# Shaping a nanobody against a LytTR-type domain

The surface this nanobody covers is a patchwork of helix, strand and loop, where glycines and prolines lie beside leucine, glutamine and glutamate. It belongs to an HTH LytTR-type domain-containing protein from *Sporanaerobium hydrogeniformans*. All structures and binding effects here are predicted by computer, not measured at the bench.

Target sequence: MTTKNKQLQVAVSRILYADYQDRCVCIHLKDCTVPVSGSFATLCGLLGPYPQFQPCFKGVLVNLKEVRELGGDSLVLKNGERLPVSRRLQRQVQQQRLSLAEGSLRGEWL

Starting nanobody: QVQLVESGGGLVQPGRSLRLSCAASGYDVSVYSMAWYRQAPGKQRELVASIYNWGSTTYADSVKGRFTISRDNGKNTVYLQMNSLKPEDTAVYYCNVGFENYWGQGTQVTVSS

Predicted complex (target, then binder):
């Protein structure tokens, strides 16, 4: 149990975002992309306990700790990649990102 | 200092309902996922229900359709509505933040005739 949880935490820090397109669920890591079996909903369930993950567009779950810039209809990751942000989700994404920044100043870590 | 205070447990007959509350202080329930766990005598603590910061919920198979987790961000409180209670739901129920080591003291739920 403890070893499994530590391994999951390490893998989580490598994730930039996960997406679902054309019936393909993929985890995008800093160094590669990994297709996964199972539903996008299941993947979101595995990542949801970590506050840095946030839905930003239909079928896209982004690691907010990896976001460099957040715009009105897109965001830019620290690696330069651009992801869409839906109008409906933009406010929620911005609020969570600001909340995480406040938590980081208070010394919270994952 | 994070404090989680569970309440709402009790002794009830099978088929009845209870609503558990978890009041949080020093911690923002809108930022972190929240979860309810339970532990019956002689068993390991098990995840019952979760609610993520974006509002989606999950449930253990044994409680799907009977239990509902919800959150009131304005009151910084998470709830577990437990319907159609069964004797096997007898346990101490704990709320937890983000699957971390912040736990309340728990609230006892006993379902028996």
């Amino acid at each position: 149990m403890t070893t499994k949880n530590k391994q999951l935490q390490v893998a989580v820090s490598r994730i930039l975002y996960a997406d679902y397109q054309d019936r393909c669920v993929c985890i995008h890591l800093k160094d590669c992309t990994v297709p996964v079996s199972g539903s996008f909903a299941t993947l979101c369930g595995l990542l949801g306990p970590y506050p840095q993950f946030q839905p930003c567009f239909k079928g896209v779950l982004v690691n907010l700790k990896e976001v460099r810039e957040l715009g009105g209809d897109s965001l830019v990751l620290k690696n330069g990649e651009r992801l869409p942000v839906s109008r409906r989700l933009q406010r929620q994404v911005q609020q969570q990102r600001l909340s995480l920044a406040e938590g980081s100043l208070r010394g919270e870590w994952l | 200092q994070v404090q989680l205070v569970e309440s709402g447990g009790g002794l009830v007959q099978p088929g009845r309902s209870l609503r558990l509350s978890c009041a949080a202080s020093g911690y923002d329930v809108s930022v972190y996922s929240m979860a309810w766990y339970r532990q019956a005598p002689g068993k390991q603590r098990e995840l019952v229900a979760s609610i993520y910061n974006w509002g989606s919920t999950t449930y253990a198979d044994s409680v799907k359709g009977r239990f509902t987790i919800s959150r009131d961000n304005g009151k910084n409180t998470v709830y577990l509505q437990m319907n159609s209670l069964k004797p096997e739901d007898t346990a101490v129920y704990y709320c937890n933040v983000g699957f971390e080591n912040y736990w309340g003291q728990g609230t006892q739920v006993t379902v028996s005739s």

Each step makes one replacement in the reference, the best design so far. Residues are numbered sequentially along each chain, not by an antibody scheme.

## Tyr52Phe

In CDR2, Tyr52 rests on target Gly45 and Gly48 and hydrogen-bonds to the Gly45 backbone. What happens without its hydroxyl?

Tyr52Phe is a better predicted binder and becomes the reference. The ring keeps both glycine contacts and adds target Pro49. Glycines leave the backbone open to a flat ring, and this packing probably outweighs the lost bond.

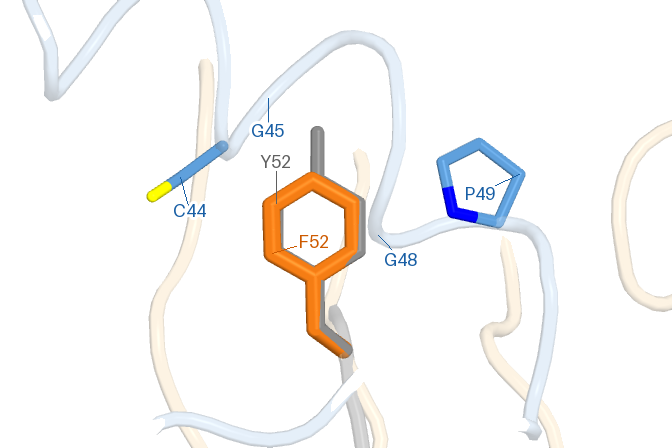
Tyr52Phe, with the old side chain gray, the new one orange, and target Cys44, Gly45, Gly48 and Pro49 blue. Here and below, any dashes link polar atoms that lie close in one sampled model; only those that persist from model to model count as bonds in the text.

## Phe99Tyr

Phe99 in CDR3 lies against target Pro49. Does adding a hydroxyl matter?

Phe99Tyr scores about level with the reference, which stays. Tyrosine retains Pro49 and reaches target Tyr50, suggesting that either aromatic ring serves at this stage.

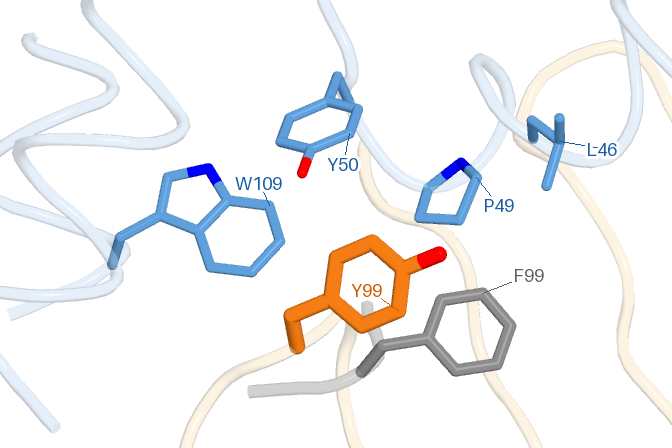
Phe99Tyr beside target Leu46, Pro49, Tyr50 and Trp109.

## Tyr32Lys

Tyr32 in CDR1 touches target Pro51 and Leu110. How does a positively charged lysine fare there?

It is a far poorer predicted binder and is dropped. The variant cannot be placed reliably on the target, so the reason is uncertain, but a flexible chain may be a weak substitute for a ring against these nonpolar residues.

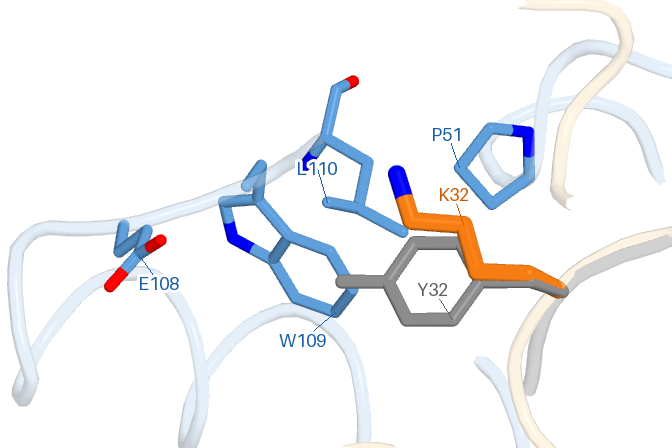
Tyr32Lys, overlaid on the reference pose, with target Pro51, Glu108, Trp109 and Leu110.

## Tyr27His

Also in CDR1, Tyr27 leans on target Leu110. What does histidine's smaller ring do?

The prediction hardly moves, and tyrosine stays. His27 makes no lasting contact with the target, so the touch on Leu110 seems to be worth little.

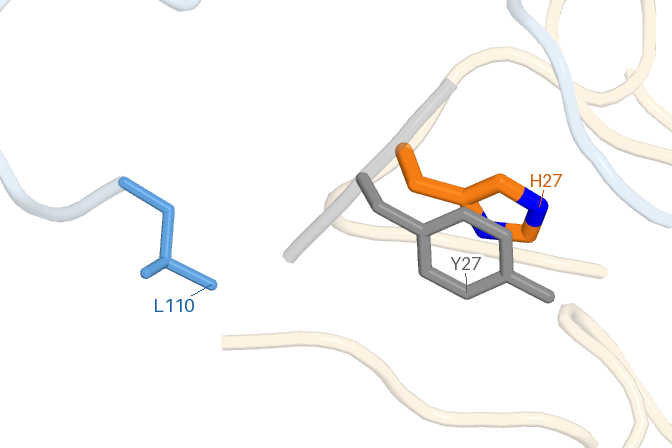
Tyr27His near target Leu110.

## Gly98Asn

Gly98 in CDR3 only grazes target Pro49. What comes of giving it an asparagine side chain?

Gly98Asn outperforms the reference in silico and is kept. Asn98 hydrogen-bonds to target Lys4 through both backbone and side chain, and packs against target Pro51 and Trp109. Elsewhere, binder Val2 meets Trp109, while binder Ser33 and Tyr37 bond to the backbones of target Gly48 and Thr2, respectively. Asparagine may steady the loop as well as supply a polar partner.

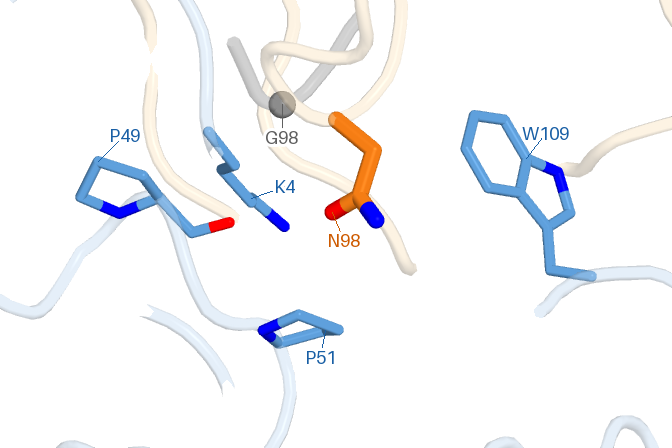
Gly98Asn among target Lys4, Pro49, Pro51 and Trp109.

## Val97Ile

Next door, Val97 sits against target Trp109. Does isoleucine's extra carbon make a difference?

Val97Ile scores above the reference and takes its place. Trp109 remains the partner, and the larger hydrophobic side chain plausibly fits its indole ring more snugly.

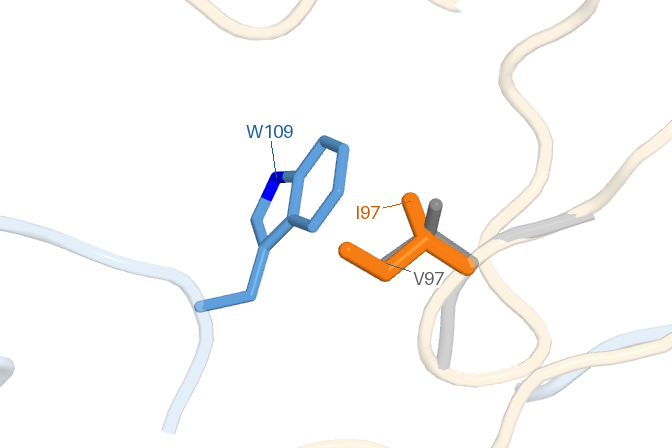
Val97Ile beside target Trp109.

## Tyr32Asp

Binder Tyr32 now hydrogen-bonds to target Glu108 besides touching Pro51 and Leu110. What if it becomes aspartate?

The variant scores far below the reference and is discarded. No dependable binding pose emerges. Aspartate lacks the ring and the hydroxyl donor, and its charge may also repel Glu108.

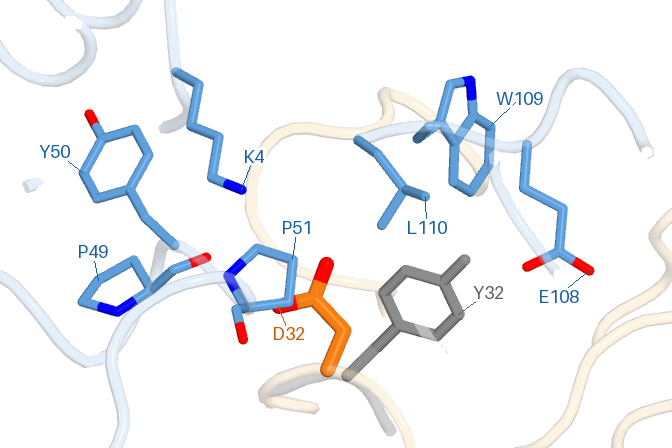
Tyr32Asp, overlaid on the reference pose, with target residues including Pro51, Glu108 and Leu110.

## Phe99Leu

Binder Phe99 now contacts target Met1, Lys4 and Pro49, and its backbone bonds to that of Lys4. How does leucine, hydrophobic but not aromatic, compare?

It underperforms badly in silico, so Phe99 remains. Leucine touches target Pro49 and Tyr50 but gives up Met1 and Lys4, and binder Asn98 loses its backbone bond to Lys4. A broad ring seems to help hold the target's N-terminus against CDR3.

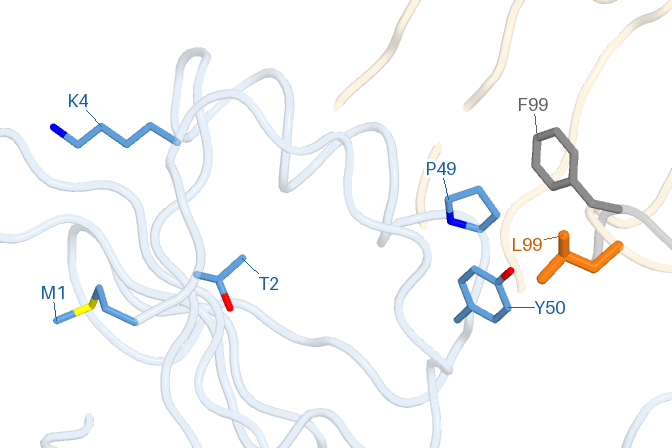
Phe99Leu with target Met1, Thr2, Lys4, Pro49 and Tyr50.

## Tyr102His

Tyr102 in CDR3 has no persistent contact with the target. Does histidine here change anything?

Tyr102His is a poorer predicted binder and is set aside. Histidine finds no steady partner either, so the contacts do not explain the drop.

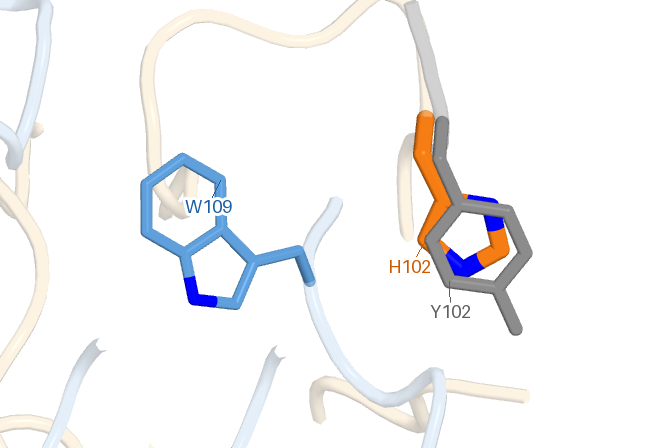
Tyr102His shown with target Trp109.

## Asn53His

Asn53 in CDR2 touches target Gln96. What happens when its amide becomes an imidazole ring?

Asn53His scores above the reference and is carried forward. Histidine keeps Gln96, adds target Pro51 and Gln54, and hydrogen-bonds to the backbone of target Phe53. A ring that both packs and bonds apparently suits this partly polar spot, even though binder Tyr32 loses touch with target Leu110.

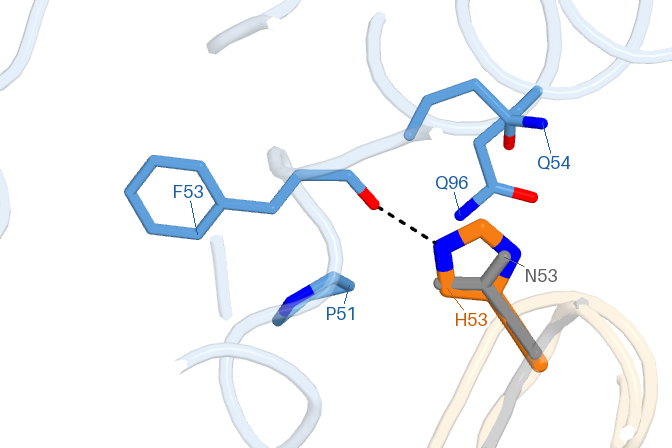
Asn53His among target Pro51, Phe53, Gln54 and Gln96.

## Asn101Pro

Asn101 in CDR3 just brushes target Thr3. How does the loop take a rigid proline?

The result is a much poorer predicted binder, and Asn101 stays. Proline brushes Thr3 too, but binder Val2, Phe52 and His53 lose target Trp109, Pro49 and Gln54, respectively, while binder Glu100 gains target Leu110. The constrained backbone may reshape CDR3, with effects across the interface.

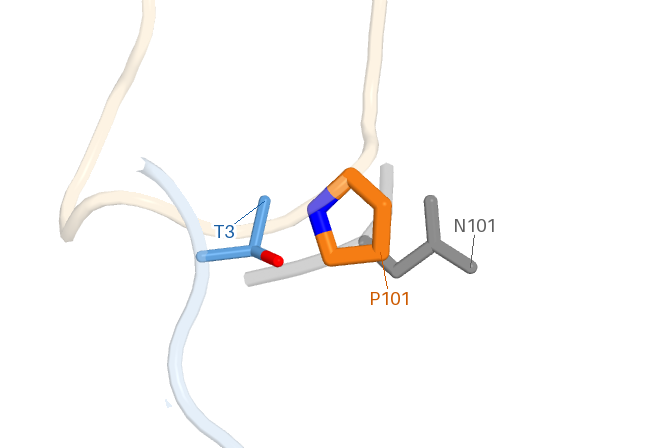
Asn101Pro near target Thr3.

## Tyr32His

Binder Tyr32 currently rests on target Pro51 and bonds to Glu108. What about histidine, another polar ring?

Tyr32His scores far below the reference and is not kept. His32 has no stable target contact, and the nanobody shifts, losing several contacts despite a new salt bridge from binder Glu100 to target Lys4. Histidine is probably too short to span both of tyrosine's partners.

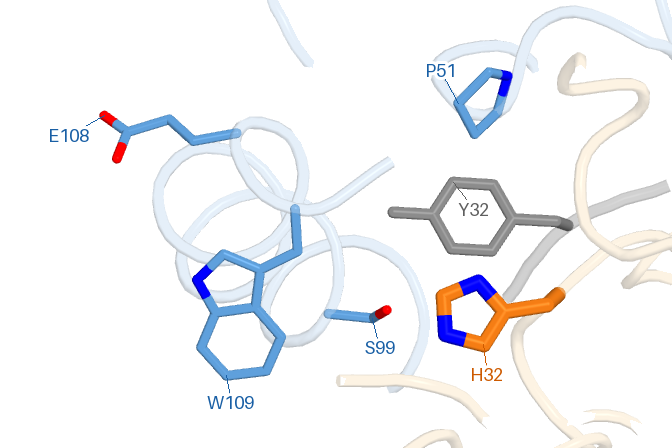
Tyr32His with target Pro51, Ser99, Glu108 and Trp109.

## Phe99Leu alongside His53

With His53 in the binder, Phe99 still engages target Met1, Lys4 and Pro49. How does leucine do in this setting?

Again it underperforms by a wide margin in silico and is rejected. It reaches only target Pro49 and Tyr50, which supports the idea that the ring secures the target's N-terminus.

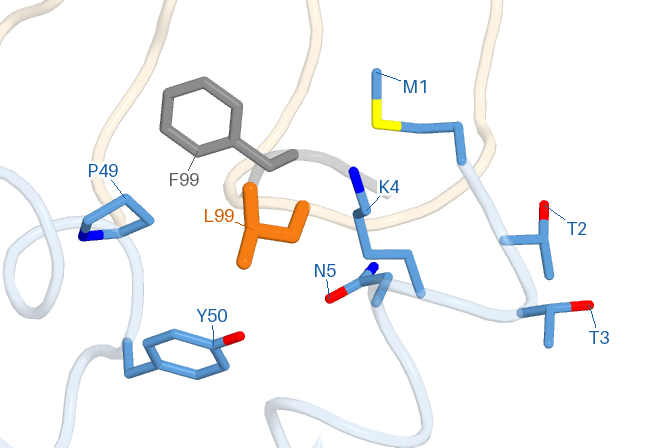
Phe99Leu with target Met1 through Asn5, Pro49 and Tyr50.

## Tyr32Phe

Binder Tyr32 offers a ring to target Pro51 and a hydrogen bond to Glu108. What if only the hydroxyl goes?

Tyr32Phe is a far poorer predicted binder, leaving the reference unchanged. Phenylalanine packs against target Pro51 and Leu110 but cannot bond to Glu108. Binder Val2 and Ile97 also part from target Trp109, so the hydroxyl may help position that whole target loop.

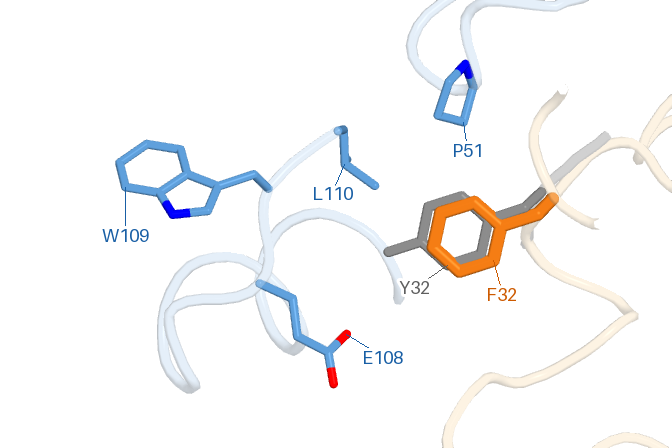
Tyr32Phe beside target Pro51, Glu108, Trp109 and Leu110.

## Phe99Pro

Binder Phe99 pairs its backbone with target Lys4 while also touching Met1 and Pro49. What does proline do here?

The variant scores far below the reference and is dropped. Pro99 holds no steady contact, the nanobody moves, and binder Tyr32 loses its bond to target Glu108. Proline has neither an aromatic ring nor a backbone NH, and both absences could matter.

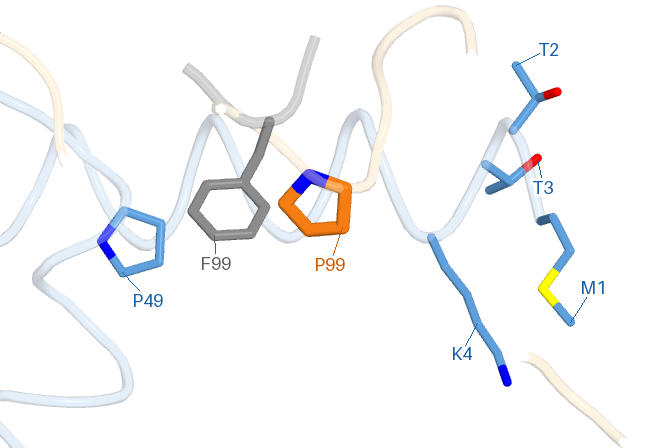
Phe99Pro with target Met1, Thr2, Thr3, Lys4 and Pro49.

## Asn96Glu

At the base of CDR3, Asn96 makes glancing contact with target Thr3. How does a longer, acidic side chain fare?

Asn96Glu underperforms heavily in silico and is discarded. Glutamate finds no lasting partner, and binder Tyr27 and Tyr32 both lose target Glu108. The effect looks indirect, perhaps acting through loop shape.

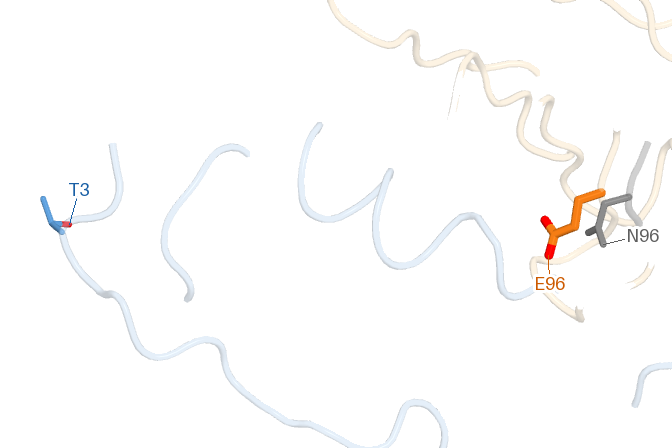
Asn96Glu near target Thr3.

## Asn96Asp

Aspartate is acidic too, but matches the size of binder Asn96, which skims target Thr3. What does this closer replacement do?

It is also a much poorer predicted binder, so asparagine stays. Asp96 makes no consistent contact, binder Tyr32 loses its bond to target Glu108, and binder Val2 and Ile97 leave target Trp109. Since both acids fare badly, the charge or the missing amide is a likelier cause than length.

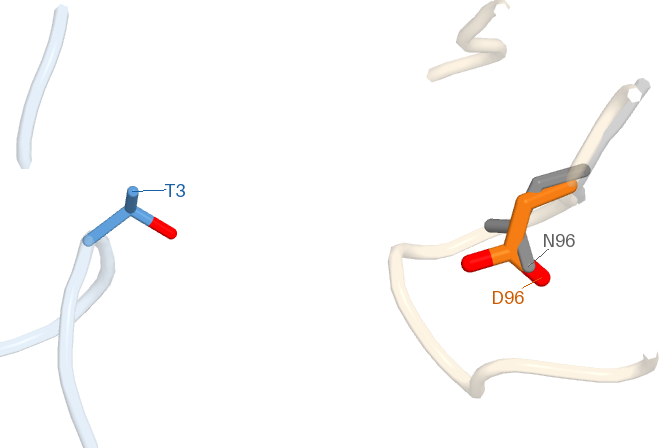
Asn96Asp near target Thr3.

## The resulting design

The best design carries Tyr52Phe, Asn53His, Val97Ile and Gly98Asn. It scores far above the starting nanobody, and its interface is predicted with confidence.

Final sequence: QVQLVESGGGLVQPGRSLRLSCAASGYDVSVYSMAWYRQAPGKQRELVASIFHWGSTTYADSVKGRFTISRDNGKNTVYLQMNSLKPEDTAVYYCNINFENYWGQGTQVTVSS

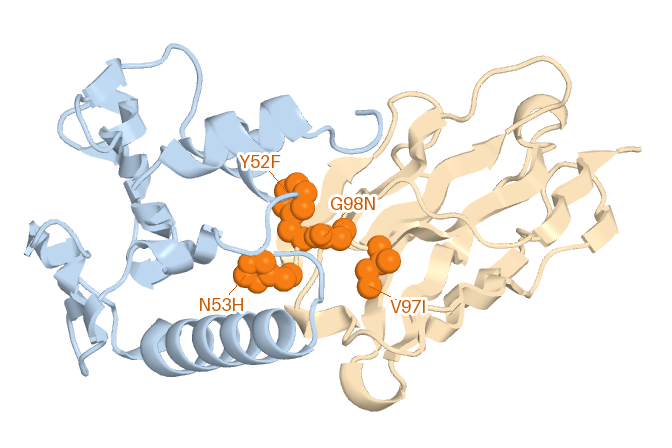
The whole complex, with the target pale blue, the binder pale orange, and binder Phe52, His53, Ile97 and Asn98 as orange spheres.

## What this target wants

In CDR2, the predictions favor rings: a nonpolar Phe52 over target Gly45, Gly48 and Pro49, and a polar His53 that bonds to the target Phe53 backbone. Binder Trp54, never varied, packs broadly beside them.

In CDR3, they favor a hydrophobic Ile97 against target Trp109, a hydrogen-bonding Asn98 at target Lys4, and an aromatic residue at 99 between the target's N-terminus and Pro49. In CDR1, Tyr32 appears to need both its ring, for target Pro51, and its hydroxyl, for target Glu108.

The predictions argue against replacing binder Tyr32, and against leucine or proline at 99, acids at 96, proline at 101 and histidine at 102. Those last three positions scarcely meet the target, so a lack of contacts does not make a residue free to change.